# Fitting an antibody Fv to a RelE toxin

A glutamine on a target loop sat where the heavy and light chains of the starting antibody met, touched by both. The target was the addiction module toxin RelE from the Parcubacteria group, possibly a single domain of it. All structures and binding outcomes here were computed, and none was measured.

Target sequence: MPTLEKLLFKFNKEDRKILEYLISRIASPNWQSLNIKKLKGYQDIFRLRKGKIRIIFIKIGKNIRIINIERRKENTYNL

Starting Fv: VH: QVQLQQSGTELMRPGASVKISCKAFGYTFTDHDMNWMKQRPGQGLDWIGYIRPYDGDTTNNRKFKGKATLTVDRSSSTAYMELSSLTSEDSAVYYCARFSALDRALDYWGQGTLVTVSA VL: DIVLTQSPTYLAVSLGQRATISCRASESVYLFDMNNLHWYQQKPGQPPKLLIYRASNLASGIPARFSGSGSRTDFTLTINPVETDDVATYYCQQSLKTPSTFGSGTKLEIK

Co-folded model of the target and the binder:
């Protein structure tokens, strides 16, 4: 199971700031204005979407574990 | 020490309802989901569902939709399962078990509650 | 639903020998670098007890003669050497998808 530091390793400094903010929001009790869904068919796995960023995490009570972080490639077709 | 203490044996008539308790000791009740299982004599385990004490979120196996209702009382650190419209098919041992987020497994189990539904 | 098929249903093993129990899932229980497959021991009149979590991790207080292996759909519980205290029924369980499901169990006996 990867550590949060290892998950963040592949992101540049600017992206890491955004991710740290989103992770702090995931850990908070208030998820209003966040695009978070519980993944269908899973008891405790959630996905946060923010633009091209996706954070996959486990939440049970106050216990949060970030299990994957992805950034989708930019769509070059519309440039 | 983590412990789950279930209510005692229930001898029930068909058509009645029964509410089984599972009191948690030795950990912060809202930090872990509670799962419920059914085991008929000499048979395997059926997962009934879970409840999240933190926010009351619950999901039942469709096999038990309308049969089992899961609730919690946070002030007493107790989870409950109510079985409605009892039939002989509901005669079984019922277990509560704590879900460990880290292990992703059921790390502590209650001692079981025997429910017997007589004809 | 993910079906877990255990084999054998019954297993008789001499004291000091190796016991091997198989669990096969109808679809992968692997997600995000985790196999969501666990093993439990149940003795008569007792609740199940966690032995192995996430395929290969020994639960607290469980003797090292228990081990687990496998990935995705194929998993094995190994008891080596088998002792008299190991007479029980063993279940695999997946916690990846709801409804969570159990294997039908393997009853271990001493020859």
């Amino acid at each position: 199971m990867p550590t949060l530091e290892k998950l963040l390793f592949k992101f540049n400094k600017e992206d890491r700031k955004i991710l740290e903010y989103l992770i702090s929001r995931i850990a908070s009790p208030n998820w209003q204005s966040l695009n978070i869904k519980k993944l269908k068919g899973y008891q405790d796995i959630f996905r946060l979407r923010k633009g091209k960023i996706r954070i996959i995490f486990i939440k049970i009570g106050k216990n949060i574990r970030i299990i994957n972080i992805e950034r989708r490639k930019e769509n070059t077709y519309n440039l | 020490q983590v412990q789950l203490q279930q209510s005692g044996t229930e001898l029930m008539r068909p058509g009645a309802s029964v509410k089984i308790s599972c009191k948690a000791f030795g950990y912060t009740f809202t930090d872990h989901d509670m799962n419920w299982m059914k085991q008929r004599p000499g048979q395997g385990l059926d997962w009934i569902g879970y409840i999240r004490p933190y926010d009351g979120d619950t999901t039942n196996n469709r096999k038990f939709k309308g049969k089992a209702t899961l609730t919690v009382d946070r002030s007493s650190s107790t989870a409950y399962m109510e079985l409605s419209s009892l039939t002989s098919e509901d005669s079984a041992v019922y277990y509560c078990a704590r879900f460990s987020a880290l292990d992703r497994a059921l790390d502590y189990w209650g001692q079981g509650t025997l429910v017997t539904v007589s004809a | 639903d993910i079906v877990l098929t255990q084999s054998p249903t019954y297993l008789a093993v001499s004291l000091g020998q190796r016991a091997t129990i198989s669990c096969r899932a109808s679809e992968s229980v692997y997600l995000f670098d985790m196999n969501n497959l666990h093993w439990y021991q149940q003795k008569p009149g007792q609740p199940p007890k966690l032995l192995i979590y996430r395929a290969s991790n020994l639960a607290s207080g469980i003797p090292a003669r228990f081990s687990g292996s496998g990935s995705r759909t194929d998993f094995t519980l190994t008891i080596n050497p088998v002792e008299t205290d190991d007479v029980a029924t063993y279940y695999c369980q997946q916690s990846l998808k709801t409804p969570s499901t159990f294997g039908s169990g393997t009853k271990l006996e001493i020859k």

The prefixes H: and L: mark the binder's heavy and light chains, each numbered sequentially, and unprefixed residues belong to the target.

The glutamine, Q43, lay in a loop running from G41 to D44. Heavy-chain residues also reached K38 and I60, while CDR-L1 rested against I45, I56 and I67. Each candidate was made from the baseline, the best design up to that point, and compared with it.

## 1. H:D33→K and L:D33→G

With H:D33→K and L:D33→G, predicted binding was looser than the baseline's. In CDR-H1, H:D33 had hydrogen-bonded to Q43, whereas L:D33 in CDR-L1 had only grazed M1 and P2. The candidate could not be placed reliably, so its contacts were unknown. Lysine cannot accept a hydrogen bond as aspartate does, but glycine's flexibility may also have contributed.

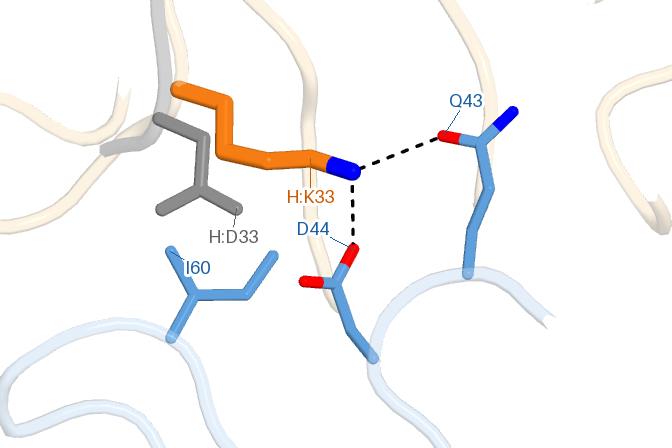
H:D33→K near Q43, D44 and I60, with the old side chain gray, the new one orange and target residues blue. Here and below, any dashes link polar atoms that lie close in one sampled model; the text counts only contacts that most of the models share.

## 2. H:D31→Y and L:L96→S

Together, H:D31→Y and L:L96→S were predicted to be about neutral for binding, and the baseline stayed. The backbone hydrogen bond between H:D31 and N63 disappeared, with tyrosine only skimming I60 and N63. In CDR-L3, the smaller serine gave up leucine's packing on Y42. H:D57 lost its salt bridge to K38 while H:R52 gained one to D44, so gains and losses may have cancelled.

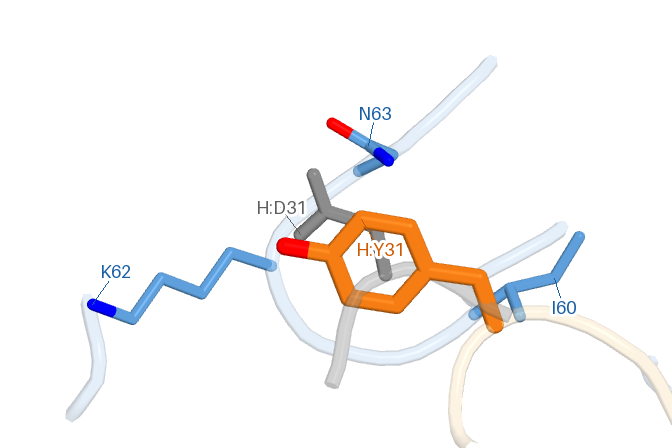
H:D31→Y beside I60, K62 and N63.

## 3. H:Y54→Q and L:F32→L

For H:Y54→Q with L:F32→L, predicted affinity sank below the baseline. H:Y54 in CDR-H2 had lain against G61, and L:F32 in CDR-L1 against I45, I56, I67 and N68. No dependable pose emerged. Both replacements removed a broad aromatic ring, plausibly leaving target surface less well covered, though neither could be blamed alone.

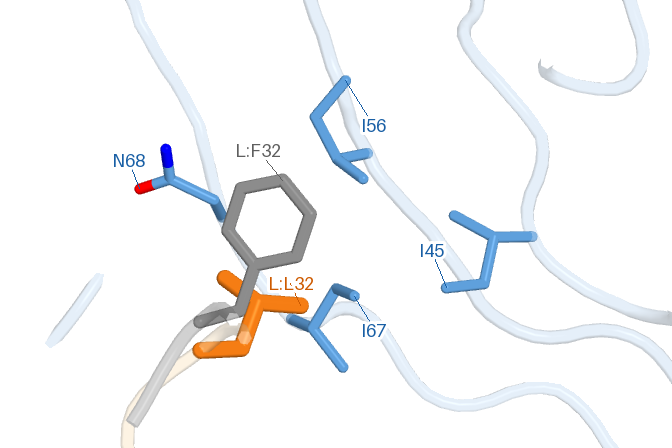
L:F32→L laid onto the earlier design's pose, with I45, I56, I67 and N68.

## 4. H:L102→R and L:K97→D

The candidate carrying H:L102→R and L:K97→D was modelled as a far looser binder. H:L102 in CDR-H3 had packed against R65, and L:K97 in CDR-L3 against Y42. The new arrangement was uncertain. Arginine could have repelled R65, and aspartate lacked the long hydrocarbon stem that lets lysine lie along a ring.

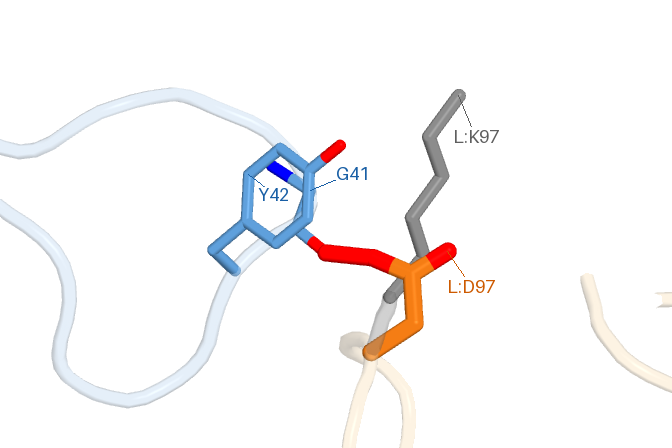
L:K97→D beside G41 and Y42.

## 5. L:F32→Y

On its own, L:F32→Y was predicted to benefit binding, and it entered the baseline. Tyrosine kept the packing on I56, I67 and N68 but lost I45, while L:L31 slipped off Y42. These contacts did not explain the gain. A ring with a polar tip may suit this partly polar patch, although no new hydrogen bond appeared.

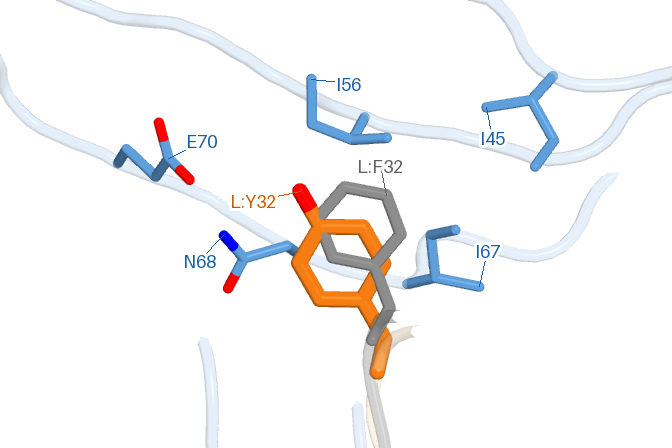
L:F32→Y among I45, I56, I67, N68 and E70.

## 6. H:D33→Y

The H:D33→Y candidate's computed affinity fell below the baseline. Aspartate had hydrogen-bonded to Q43 and packed on I60, whereas tyrosine bonded to and leaned on D44. Hydrogen bonds from H:D31 to N63, H:Y50 to K38 and H:R52 to the K59 backbone vanished, although H:R104 gained one to the Q43 backbone. Taken with the earlier lysine, this suggested that a short acceptor fitted best here.

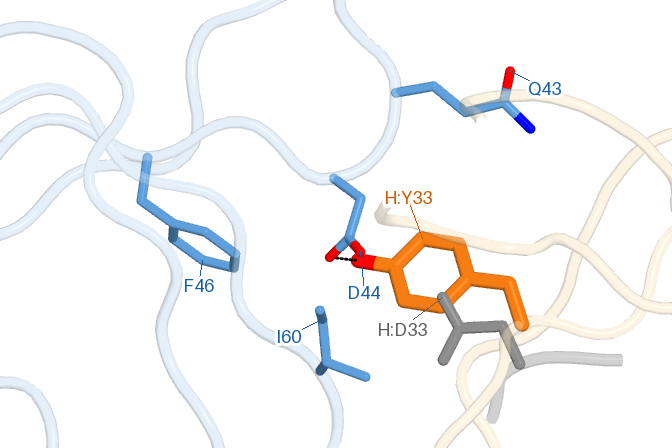
H:D33→Y with Q43, D44, F46 and I60.

## 7. H:R52→E and L:L96→N

Combining H:R52→E and L:L96→N gave tighter predicted binding, and both joined the baseline. In CDR-H2, arginine had bonded to the backbones of Q43 and K59 and packed on F46. Glutamate instead formed a salt bridge with K38, despite lying near the like-charged D44. L:N96 gave up packing on Y42, while H:L102 gained M1 and I60. The salt bridge may have helped, but the replacements were not tested separately.

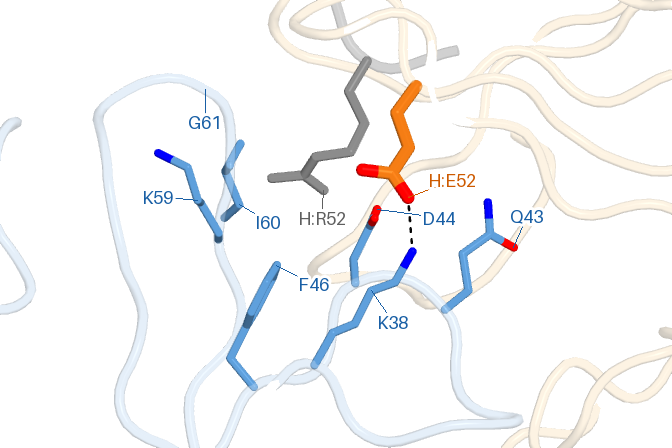
H:R52→E with K38, Q43, D44, F46, K59, I60 and G61.

## 8. H:Y50→V and H:T59→L

Applied together, H:Y50→V and H:T59→L were predicted to be severely detrimental. Both lay in CDR-H2. H:Y50 had hydrogen-bonded to K38 and packed on Q43, but valine, short and lacking a hydroxyl, hardly reached Q43. H:F99 also lost D44, and a new salt bridge from H:D55 to K59 evidently did not compensate. Neither H:T59 nor H:L59 made steady target contact, making the lost tyrosine the likelier cause.

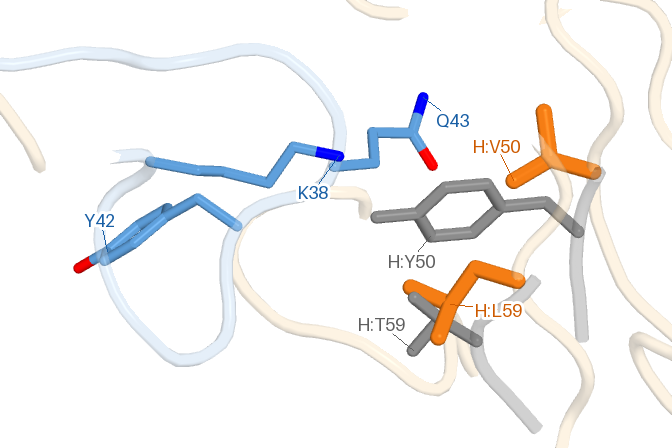
H:Y50→V and H:T59→L, shown with K38, Y42 and Q43.

## 9. H:Y50→S and H:R104→K

With H:Y50→S and H:R104→K, modelled affinity dropped far below the baseline. Besides the tyrosine's contacts, the baseline had H:R104 in CDR-H3 bonded to the Q43 backbone and packed on I45. The candidate yielded no trustworthy pose. Serine kept a hydroxyl without tyrosine's reach, and lysine kept the charge without arginine's broad hydrogen-bonding head, so either could have mattered.

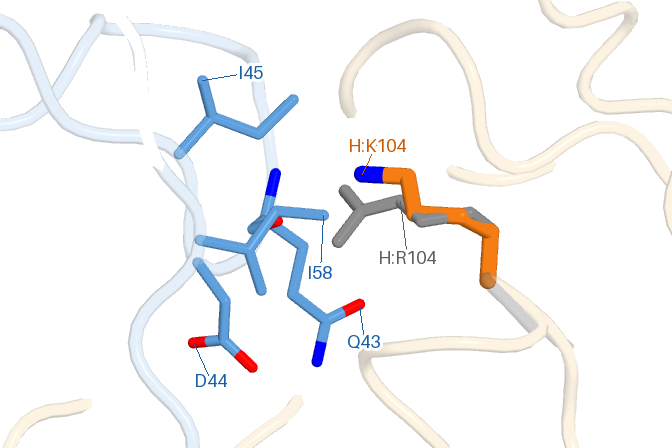
H:R104→K laid onto the earlier design's pose, with Q43, D44, I45 and I58.

## 10. H:A101→E and L:L31→R

H:A101→E with L:L31→R was expected to bind far more loosely than the baseline. H:A101 in CDR-H3 had lightly brushed D44, I58, K59 and I60, and L:L31 in CDR-L1 had packed on Y42. The candidate's position was unresolved. Glutamate may have crowded the isoleucines or repelled D44, while arginine put charge into a hydrophobic contact.

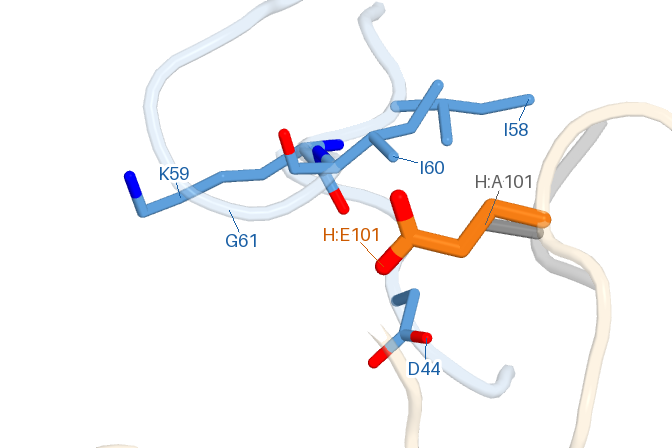
H:A101→E laid onto the earlier design's pose, with D44, I58, K59, I60 and G61.

## 11. H:E52→R and L:T98→I

The pairing of H:E52→R and L:T98→I was predicted to help binding, and both were carried forward. The restored arginine gave up the K38 salt bridge, relieved the like-charge pairing with D44 and bonded to the Q43 backbone. In CDR-L3, isoleucine kept threonine's backbone hydrogen bond with G41 and added packing on G41, Y42 and Q43. H:D31 also bonded to K62 and N63.

Opposite swaps at H:52 had each accompanied a predicted gain, so the partner replacements may have mattered more than that charge.

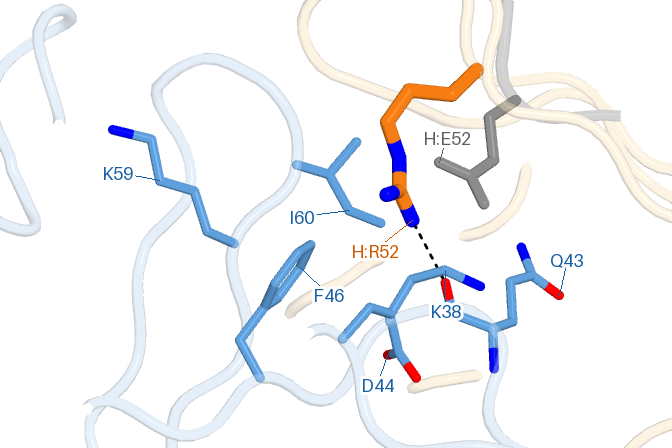
H:E52→R with K38, Q43, D44, F46, K59 and I60.

## 12. H:N35→D

After H:N35→D, predicted affinity rose above the baseline, and the replacement was kept. This CDR-H1 asparagine had scarcely reached Q43, but aspartate hydrogen-bonded to it, and H:R52 gained packing on I60. The two side chains are nearly the same size, so the benefit probably came from offering the glutamine a stronger acceptor.

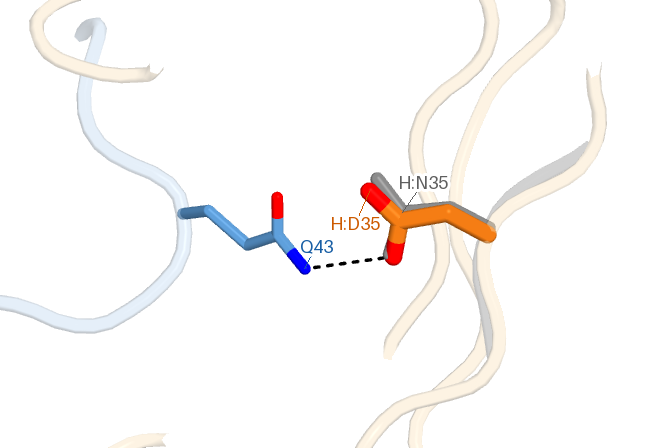
H:N35→D beside Q43.

## 13. H:R104→Q

H:R104→Q loosened predicted binding. In this baseline, arginine formed a salt bridge with D44 and packed on I58, whereas neutral glutamine only grazed I45 and I58. H:R52 took up a salt bridge with D44 but lost its bond to Q43, and H:Y50 lost its bond to K38. Removing the arginine seemed to unsettle the surrounding network.

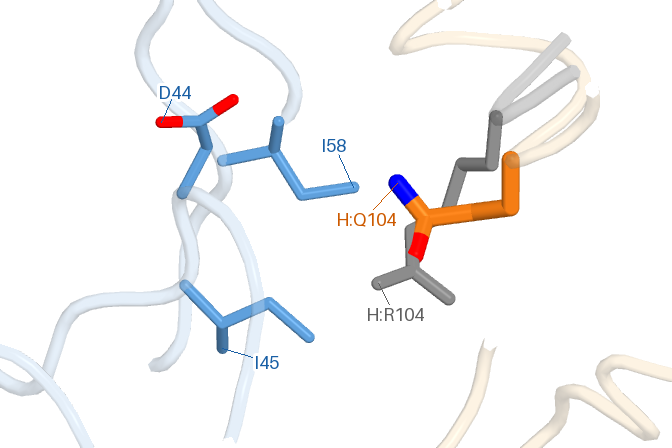
H:R104→Q with D44, I45 and I58.

## 14. H:F99→L and L:N96→Q

Jointly, H:F99→L and L:N96→Q were predicted to harm binding greatly. H:F99 in CDR-H3 had spanned Q43, D44 and I60, but leucine retained only I60, from which H:D33 and H:R52 withdrew. L:Q96 touched G41 and Y42 as faintly as asparagine had. That pointed to the missing ring, without isolating it.

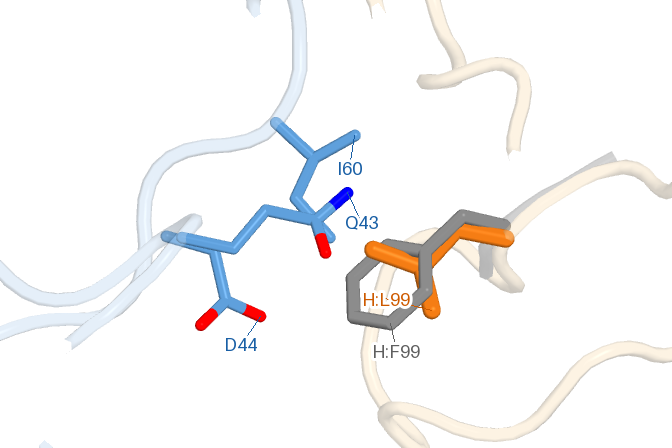
H:F99→L with Q43, D44 and I60.

## 15. H:Y50→P and H:R104→K

The computed affinity for H:Y50→P with H:R104→K sank far below the baseline. Proline still packed on Q43 but could not bond to K38. Lysine lost the D44 salt bridge and I58 packing, merely brushing I45, and H:R52 came close to the like-charged K38. Positive charge alone apparently did not reproduce arginine's contacts, though proline may also have strained its strand.

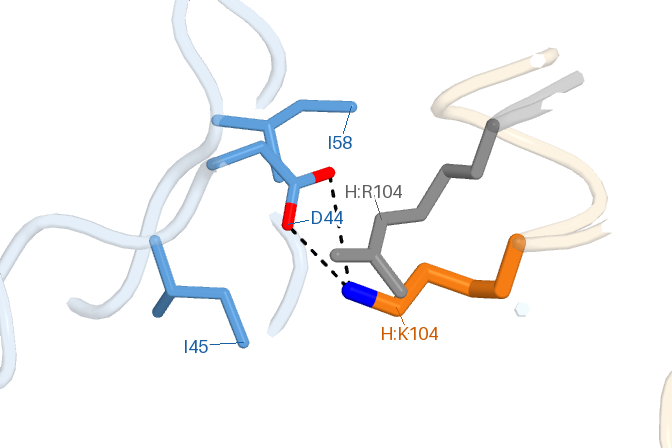
H:R104→K with D44, I45 and I58.

## 16. H:R104→W

With H:R104→W, binding was predicted to be looser than the baseline's. Tryptophan packed on I45 and I58 but could not form the D44 salt bridge. As with glutamine, H:R52 turned to D44 and left the Q43 backbone, and here H:D57 also lost K38. Hydrophobic bulk seemed a poor exchange for arginine's combination of charge and reach.

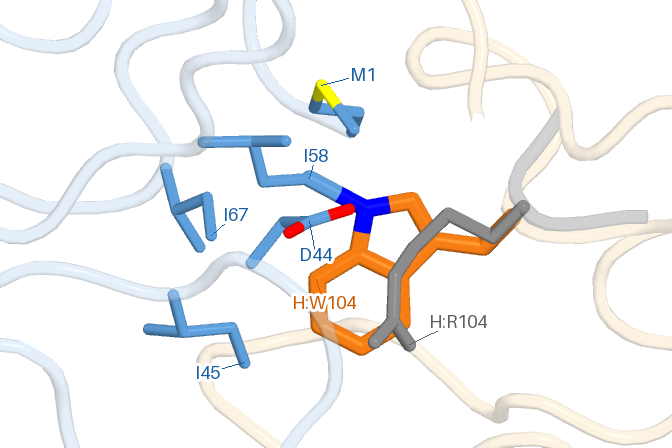
H:R104→W with M1, D44, I45, I58 and I67.

## The final design

Candidate 12 was the best overall, with a confidently modelled interface and far better predicted binding than the start. It carried H:N35→D, L:F32→Y, L:L96→N and L:T98→I, with H:R52 restored.

Final Fv: VH: QVQLQQSGTELMRPGASVKISCKAFGYTFTDHDMDWMKQRPGQGLDWIGYIRPYDGDTTNNRKFKGKATLTVDRSSSTAYMELSSLTSEDSAVYYCARFSALDRALDYWGQGTLVTVSA VL: DIVLTQSPTYLAVSLGQRATISCRASESVYLYDMNNLHWYQQKPGQPPKLLIYRASNLASGIPARFSGSGSRTDFTLTINPVETDDVATYYCQQSNKIPSTFGSGTKLEIK

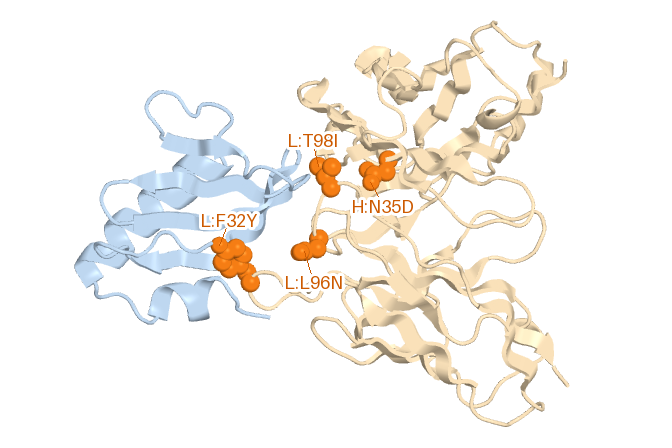
The whole final complex, with the target pale blue, the binder pale orange and side chains that differ from the start as orange spheres.

## What this target wants from a binder

The predictions favored surrounding Q43 with short acidic acceptors at H:33 and H:35 and aromatic rings at H:50 and H:99. Tyrosine at H:50 also reached K38, which paired with H:D57. At H:104 they favored arginine, which could both pair with D44 and pack on I58.

On the light chain, they favored tyrosine at L:32 against I56, I67 and N68, and a branched hydrophobic side chain at L:98 along G41 to Q43. The L:98 evidence came from a paired replacement, and preferences at H:52 and L:96 remained unresolved.

The changes to avoid were bulk at H:33 and loss of arginine at H:104. Paired replacements also argued, less specifically, against removing the rings at H:50, H:54, H:99 or L:32, introducing charge at H:101, H:102 or L:31, and reversing it at L:97.